# Designing an antibody Fv against CyaY

The target is the bacterial iron-sulfur cluster assembly protein CyaY: MDDKEFSALAEAALARIEAALEAAEADIDFELAAGGVLEVEFADGSKIVVNRHGVAREIWVAARSGGFHFRWDGNVWRDTRDNAELMDKLSLLASQQAGAQLILR

The starting binder is an antibody Fv: VH: QVQLVQSGAEVKKPGSSVKVSCKASGYTFTNHAISWVRQAPGQGLEYLGIILTLMDYANYNEKFKGRVTITADKSTSTAYMELSSLRSEDTAVYYCARDLTNTADYSYAFDVWGQGTMVTVSS VL: DVVMTQSPLSLPVTLGQPASISCRSSQSLSGRRRNIYLYWFQQRPGQSPRRLIYKASNRASGVPDRFSGSGSGTDFTLKISRVEAEDVGVYYCMQKLGWTRTFGQGTKLEIK

Structure prediction before any mutation:
């Protein structure tokens, strides 16, 4: 996977995450900052940060429970440790920090 | 016709456990969390905890941590609340209620309640 | 922990007169996107609680327009413009911040 292909896939993933957060209408705040860093802030002040790592060809997620790394498998982004799909893992992480069931699609 | 139907009243001895069921119908069970609330006779409402039914993830009021277990069975669309080491002060009506989802409006928070289950703890 | 304080705890009202119930939280319930995490419930004698108001000021479906909610931050009010016989019961405010849900002590509304 070259730099252009990774950037396109990662940008699409971040755009999908942003759209899902907007649709959720929970008490969360989020911002896609310069450099493609998505910061999500929850009502209790905790955060989730979603970033891309070009050298690794990964999407990185920092949440209260820890750091998570995702790689493209040709179809979806998969957690490098447990193979969970990115949007499913984000749904779990966001729900834990929101105190509500958030299903990010 | 969204409905939460709870199991029948129970009489228990101190030190035992009780498990109350809450069967959901009229909606997709895994689209909503289920919360549990109790009310002792003549008293106010007290929150016990919540189950995120899609994720099979529970969170509990700190007052009840270690004694309460909340679970869900997706195949039967039923949530359960189990309270152990029962004391006389646990005598209450126990309610389940439908809670938040990201469809995605707080208008769903506690919008449907079960009929309540009386649990009496007596010697 | 968030503490929710209601006043009065007992509210005798003459039929047809207005009623007002106060709820105060120990923390701000004002969220982002104009969300306010304050709810009102009614419990008639012998019944399960019924949601009246969500997000401080929005009436739930089927709730008469004589019920209204207002407030922001830490101070909230439920008003009944003209009390009717079926309004007898206990009224609770509730907060929802994160994982917690905390009810006020309840206000028992009675007809004088």
């Amino acid at each position: 996977m070259d730099d252009k292909e990774f950037s396109a896939l990662a940008e699409a993933a971040l755009a999908r995450i942003e759209a899902a957060l907007e649709a959720a209408e929970a008490d969360i705040d989020f911002e896609l900052a310069a450099g493609g860093v998505l910061e999500v802030e929850f009502a209790d002040g905790s955060k989730i940060v979603v970033n891309r790592h070009g050298v690794a060809r990964e999407i990185w997620v920092a949440a209260r429970s820890g750091g998570f790394h995702f790689r493209w498998d040709g179809n979806v982004w998969r957690d490098t440790r447990d193979n969970a799909e990115l949007m499913d893992k984000l749904s779990l992480l966001a729900s834990q920090q929101a105190g509500a069931q958030l299903i990010l699609r | 016709q969204v409905q939460l139907v709870q199991s029948g009243a129970e009489v228990k001895k101190p030190g035992s456990s009780v498990k109350v069921s809450c069967k959901a119908s009229g909606y997709t069970f895994t689209n909503h969390a289920i919360s549990w609330v109790r009310q002792a006779p003549g008293q106010g409402l007290e929150y016990l905890g919540i189950i995120l039914t899609l994720m099979d993830y529970a969170n509990y009021n700190e007052k009840f941590k270690g004694r309460v277990t909340i679970t869900a069975d997706k195949s039967t669309s039923t949530a359960y609340m189990e309270l152990s080491s029962l004391r006389s002060e646990d005598t209450a009506v126990y309610y389940c209620a439908r809670d938040l989802t990201n469809t995605a409006d707080y208008s769903y928070a506690f919008d449907v309640w079960g009929q309540g289950t009386m649990v009496t703890v007596s010697s | 922990d968030v503490v929710m304080t209601q006043s009065p705890l007992s509210l005798p009202v003459t039929l047809g007169q207005p009623a007002s119930i106060s709820c105060r939280s120990s923390q701000s319930l004002s969220g982002r996107r104009r969300n306010i995490y304050l709810y009102w419930f009614q419990q008639r004698p012998g019944q399960s609680p019924r949601r009246l108001i969500y997000k401080a000021s929005n009436r739930a479906s089927g709730v008469p327009d004589r019920f209204s909610g207002s407030g922001s931050g830490t101070d909230f009010t439920l008003k009944i413009s003209r009390v009717e016989a079926e309004d007898v019961g206990v009224y609770y405010c509730m907060q929802k911040l994160g994982w917690t849900r905390t009810f006020g002590q309840g206000t028992k509304l009675e007809i004088k």

HC and LC mark the binder's heavy and light chains, and residues without a chain label belong to CyaY. Numbering runs sequentially along each chain instead of following an antibody scheme.

The site has two main parts. One is an acidic stretch from E22 to D29, with E41 nearby, which faces CDR-L1. The other is the end of a helix, S91 to A98, and the following loop through I103, which face CDR-H2, CDR-H3 and CDR-L3.

Every structure and binding outcome here is a computed prediction, not a measurement. Each design is made from the best one so far, called the template, and compared with it.

## The light-chain glycines

The first design is LC G98→L, in CDR-L3, where the glycine only grazes target A98 and G99. The predicted call is that it enhances binding, and it becomes the template. The leucine rests against A43, D44 and A98, probably filling space that glycine leaves empty. Elsewhere, LC R32 trades its salt bridge with E41 for one with D27.

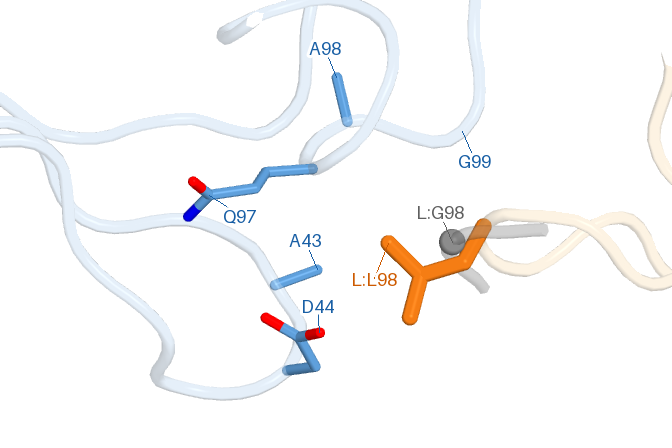
LC G98→L, with the old residue in gray, the new one in orange, and target residues including A43, D44 and A98 in blue. In every panel, a dashed line is a polar contact in that particular model; the text counts only contacts that most of the models share.

LC G31→F changes a CDR-L1 glycine that lightly brushes D27. Think of this edit as a predicted downgrade to binding. The ring lies against D27 and A43, but LC R32, while regaining E41, loses its hydrogen bond and salt bridge to D27 and its contact with I28. The added packing may cost the neighboring arginine more than it contributes.

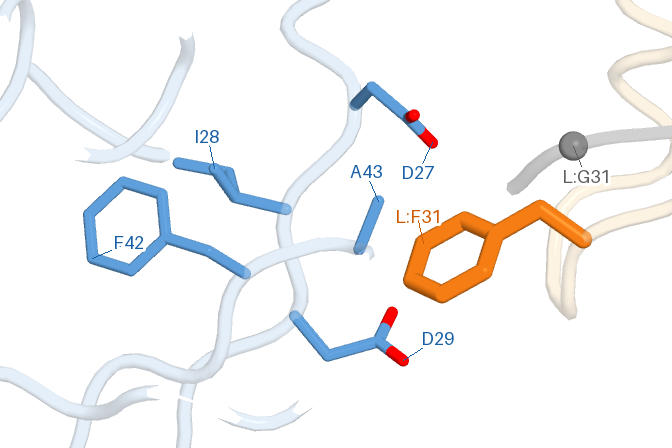
LC G31→F beside target D27, I28, D29 and A43.

## Around the end of the helix

HC L52→H replaces a CDR-H2 leucine that sits against A100 and Q101. Carrying this edit, the binder is expected to attach far less firmly. No reliable bound arrangement emerges, so there are no new contacts to inspect. A polar, flat histidine may be a poor match for a space that suits an aliphatic side chain.

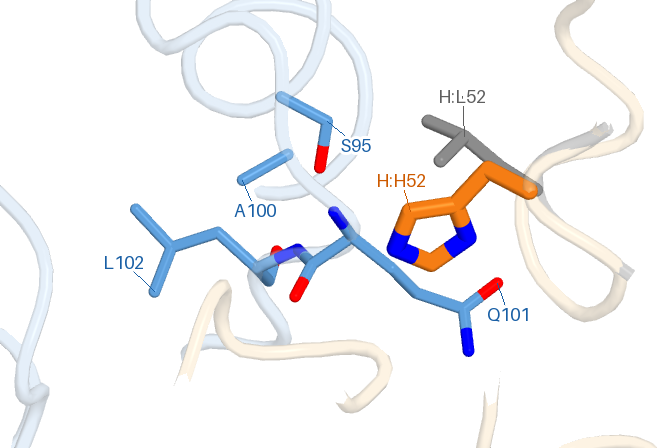
HC L52→H laid onto the template's pose, near target A100 and Q101.

LC W99→G removes a tryptophan that covers target Q96 and G99 and hydrogen-bonds to the Q96 backbone. In the prediction, this mutant looks like a large step backward. The binder cannot be placed with confidence, plausibly because glycine gives up a broad packing surface and also loosens the loop.

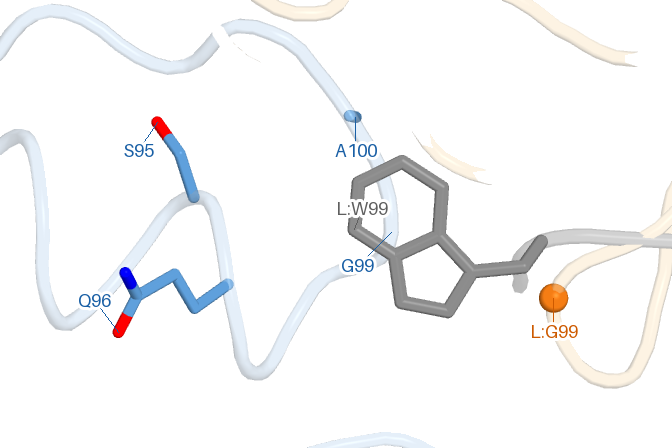
LC W99→G laid onto the template's pose, near target Q96 and G99.

LC K96→E reverses a charge in CDR-L3, at a lysine with no lasting target contact. For this variant, the predicted affinity declines. The glutamate makes no lasting contact either, so direct contacts do not explain the result. Longer-range repulsion from the acidic site is one possibility.

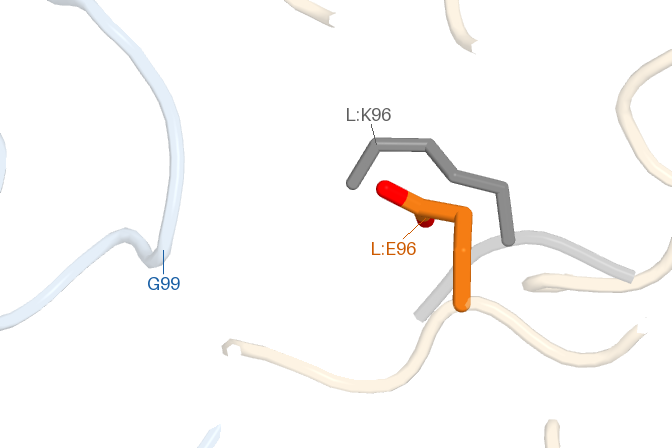
LC K96→E with target G99.

LC W99→F puts a smaller ring in place of the tryptophan on target Q96 and G99. Versus the template, it is predicted to bind about equally well, and the tryptophan stays. Phenylalanine keeps both packing contacts but cannot make the hydrogen bond. Read alongside the glycine design, this suggests that the ring's surface matters more than that bond.

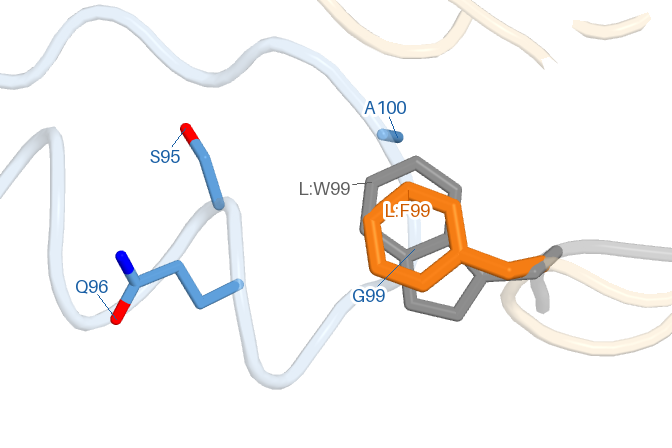
LC W99→F beside target Q96 and G99.

## CDR-H2 between helix and loop

HC M55→L edits a methionine lying along the helix at S91, L92 and S95. The predicted call is that it greatly enhances binding, and this design is the new template. The leucine engages the following loop instead, with a backbone hydrogen bond to Q101 and packing against I103. The shorter, branched side chain may let CDR-H2 settle more snugly on that loop.

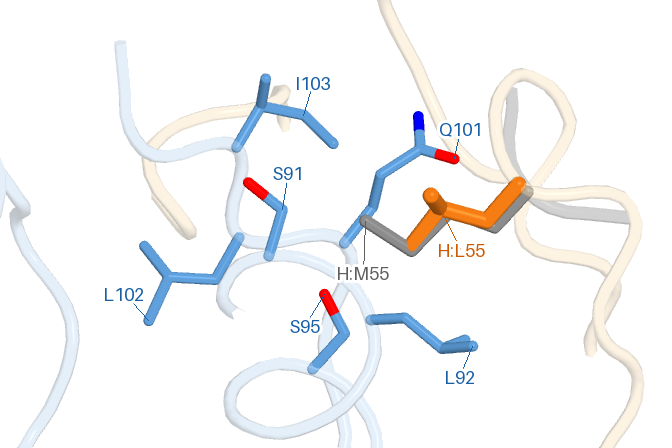
HC M55→L among target S91, L92, S95, Q101 and I103.

HC Y57→F takes the hydroxyl off a tyrosine that leans on Q96. Think of it as a downgrade to modelled binding. Phenylalanine still leans on Q96, so the contacts offer no clear explanation.

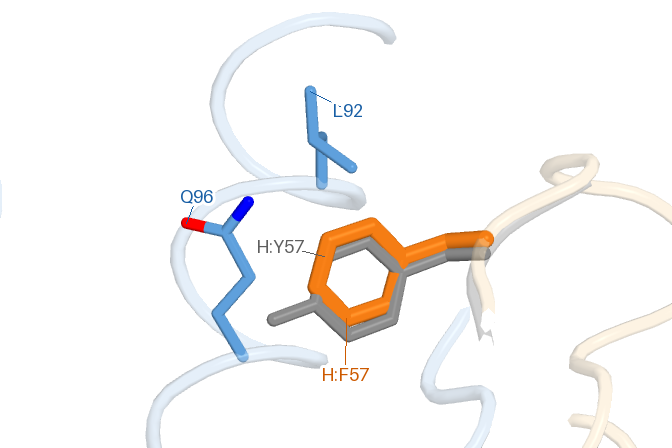
HC Y57→F beside target L92 and Q96.

## The arginines of CDR-L1

LC R33→Y + LC W99→F changes two loops. In the template, the arginine hydrogen-bonds to the backbone of L21 and A24, while the tryptophan meets target Q96 and G99. Carrying both edits, the binder is predicted to attach far less firmly, and its position on CyaY becomes uncertain. Since LC W99→F is neutral on the earlier template, suspicion falls on the arginine edit.

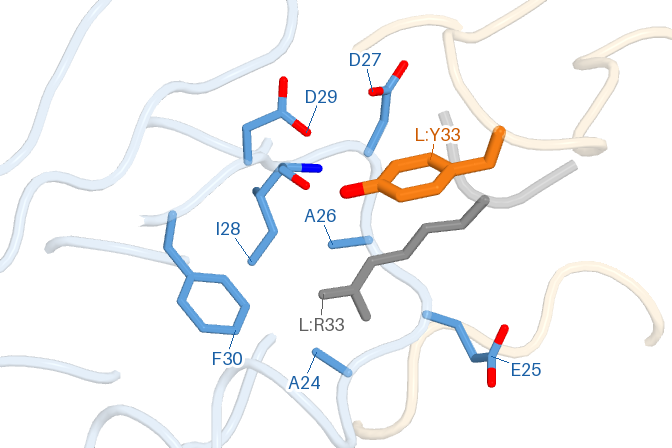
LC R33→Y from the paired design, laid onto the template's pose near target A24 through F30.

LC R33→Y alone replaces the same arginine, with its bonds to L21 and A24. This mutant looks like a large step backward in predicted binding, again without a dependable pose. The single edit is therefore enough to produce a large loss. Arginine can donate several hydrogen bonds to carbonyls at a helix end, a role that a rigid, neutral tyrosine probably cannot fill.

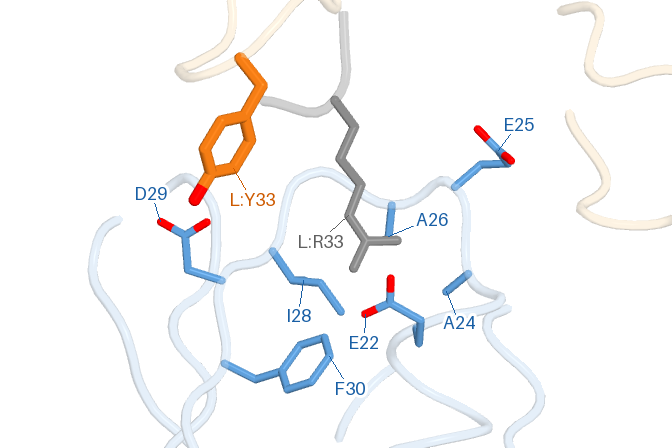
LC R33→Y alone, laid onto the template's pose near target E22, A24 and E25.

HC L55→G + LC R32→L reaches both parts of the site. The leucine contacts Q101 and I103, while the arginine lies along D27, I28 and D29 and forms salt bridges with both aspartates. For this variant, the computed affinity declines sharply, and no trustworthy complex emerges. Lost packing and lost charge pairing are both plausible causes, and this design cannot separate them.

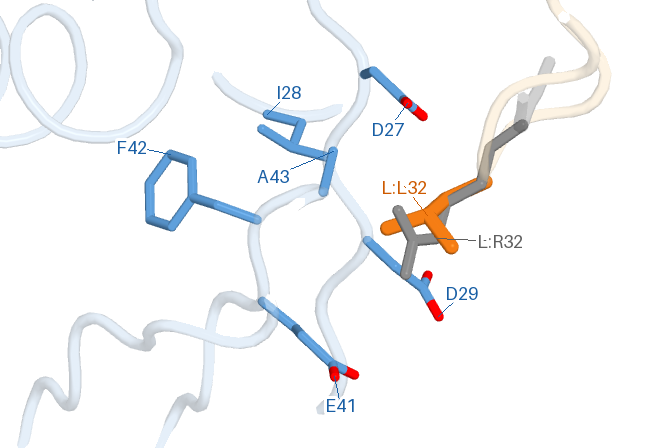
LC R32→L near target D27, I28, D29 and E41.

## CDR-H3 and its neighbors

HC N102→L replaces an asparagine that hydrogen-bonds to Q101, pairs backbone to backbone with I103, and nestles against both. Versus the template, it is predicted to bind far worse, with no well-defined placement. Leucine is similar in size but has no amide, which suggests that this position needs polar bonding as well as shape.

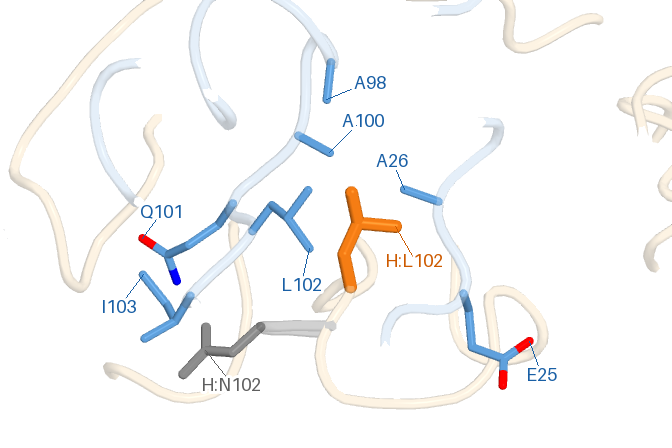
HC N102→L laid onto the template's pose, near target Q101, L102 and I103.

HC A104→D puts a charge where alanine rests on A26. The predicted call is that it greatly reduces binding. The aspartate only skims E25, and neighboring HC D105 loses its packing there. A likely reading is that another carboxylate near E25 and D27 pushes the loop away from the acidic stretch.

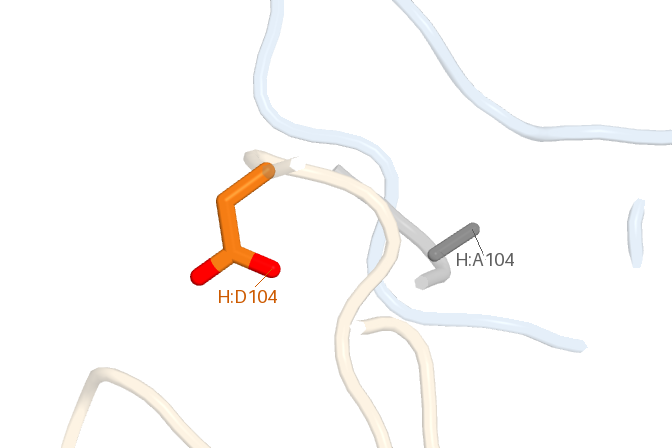
HC A104→D, with the old binder laid onto the new pose and no target residue close enough to draw.

HC L54→S + HC D105→H changes a leucine that touches I103 and makes a backbone hydrogen bond to Q101, along with an aspartate that sits against E25. Think of the pair as a predicted downgrade to binding. Both new residues keep those contacts, the serine adds packing on Q101, and HC Y57 reaches L92. However, HC L55 loses its hydrogen bond to Q101. That loss may outweigh the gains, though neither edit can be singled out.

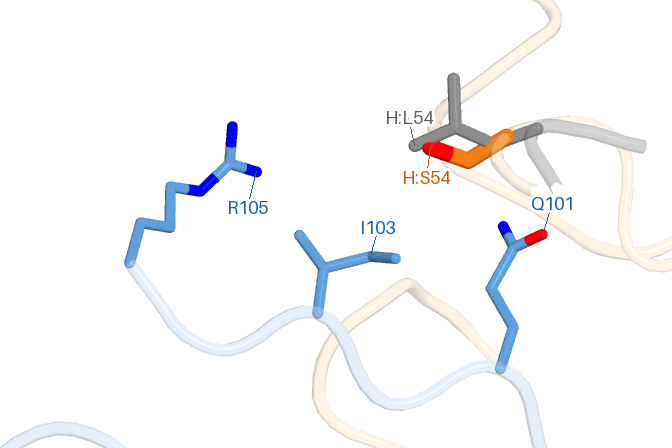
HC L54→S beside target Q101, I103 and R105.

HC Y57→F + HC T101→N alters the tyrosine on Q96 and a threonine at the fringe of target Q101. Carrying both edits, the binder is expected to attach more firmly, and both enter the template. Phenylalanine stays on Q96 and asparagine hardly reaches Q101, so the contacts leave the gain unexplained. Because HC Y57→F alone does worse on the same template, the asparagine appears to make the difference, either by itself or in combination.

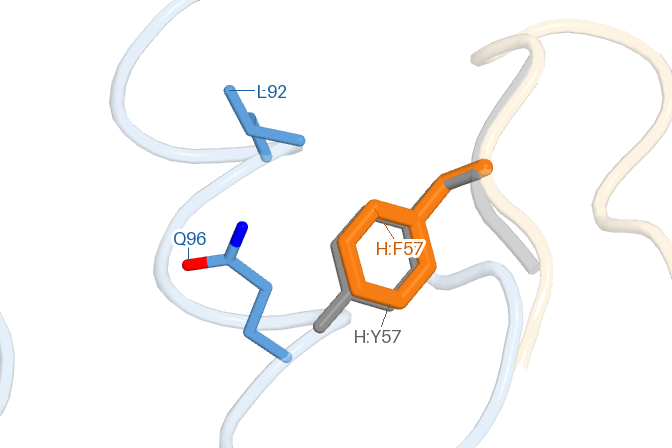
HC Y57→F from the paired design, beside target L92 and Q96.

## Both sides of the site

HC L55→F + HC L100→D replaces the leucine on Q101 and I103 and another that just grazes target A100. In the prediction, this mutant looks like a large step backward. Phenylalanine touches Q101 but lacks the hydrogen bond and the I103 contact, and it lies along S91, L92 and S95 much as the starting methionine does. The aspartate stays at the margin of A100. The shift toward the helix, the added negative charge, or both could be responsible.

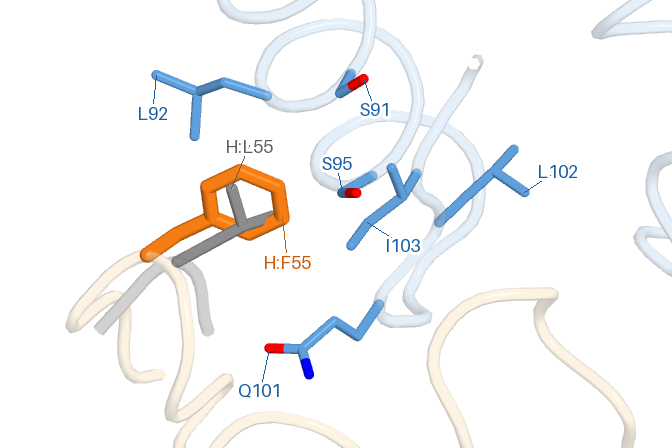
HC L55→F among target S91, L92, S95, Q101 and I103.

LC R33→V shortens the arginine, which in this template hydrogen-bonds to the A24 backbone. For this variant, the predicted affinity declines. Valine finds no stable partner on the target, and LC R32 loses contact with I28. As with tyrosine, the likely problem is the absence of a long, positively charged hydrogen-bond donor.

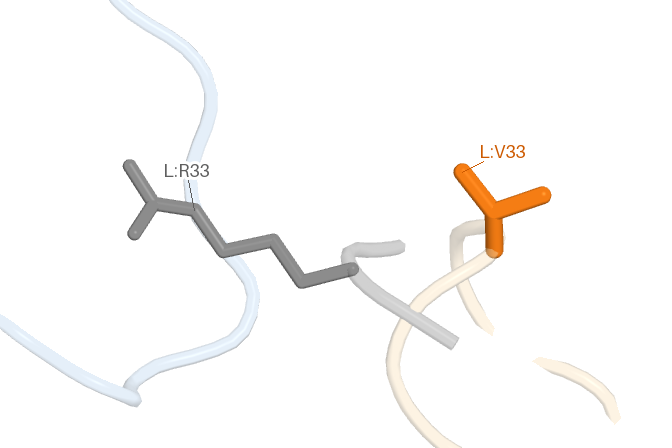
LC R33→V, with the old binder laid onto the new pose and no target residue near enough to show.

## What CyaY asks of a binder

The best design carries LC G98→L + HC M55→L + HC Y57→F + HC T101→N. It is predicted to bind far better than the start, and its interface is modelled with confidence.

Its sequence is: VH: QVQLVQSGAEVKKPGSSVKVSCKASGYTFTNHAISWVRQAPGQGLEYLGIILTLLDFANYNEKFKGRVTITADKSTSTAYMELSSLRSEDTAVYYCARDLNNTADYSYAFDVWGQGTMVTVSS VL: DVVMTQSPLSLPVTLGQPASISCRSSQSLSGRRRNIYLYWFQQRPGQSPRRLIYKASNRASGVPDRFSGSGSGTDFTLKISRVEAEDVGVYYCMQKLLWTRTFGQGTKLEIK

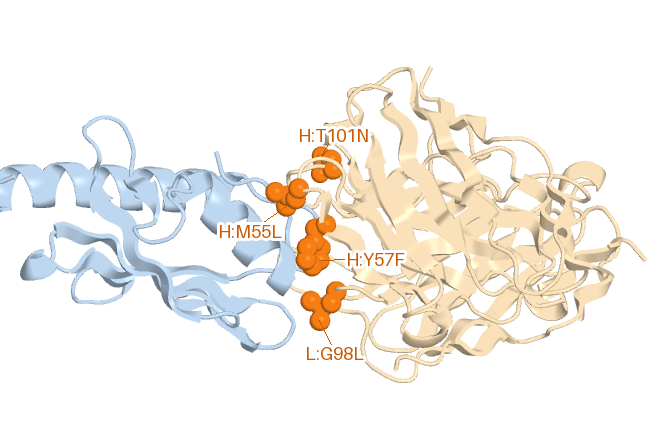
The whole final complex, with CyaY in pale blue, the binder in pale orange, and the side chains that differ from the start as orange spheres.

On the loop around target Q101 and I103, the predictions favor backbone hydrogen bonds supported by aliphatic packing. HC T30, HC T53, HC L54 and HC L55 all bond to Q101, and leucine is the preferred residue among those tried at HC 52 and HC 55. HC 102 favors a polar asparagine over leucine.

At the helix end, they favor an aromatic ring at LC 99, either tryptophan or phenylalanine, and a leucine at LC 98 that reaches A43, D44 and A98. Phenylalanine at HC 57 is favored only in the company of HC N101.

Along the acidic stretch, they favor arginine at LC 33 and a small, neutral alanine at HC 104. LC R32 supplies the salt bridges, although no design changes it alone. The changes to avoid are added negative charge, especially at HC 104 and LC 96, a bulky ring at LC 31, and removal of the ring at LC 99.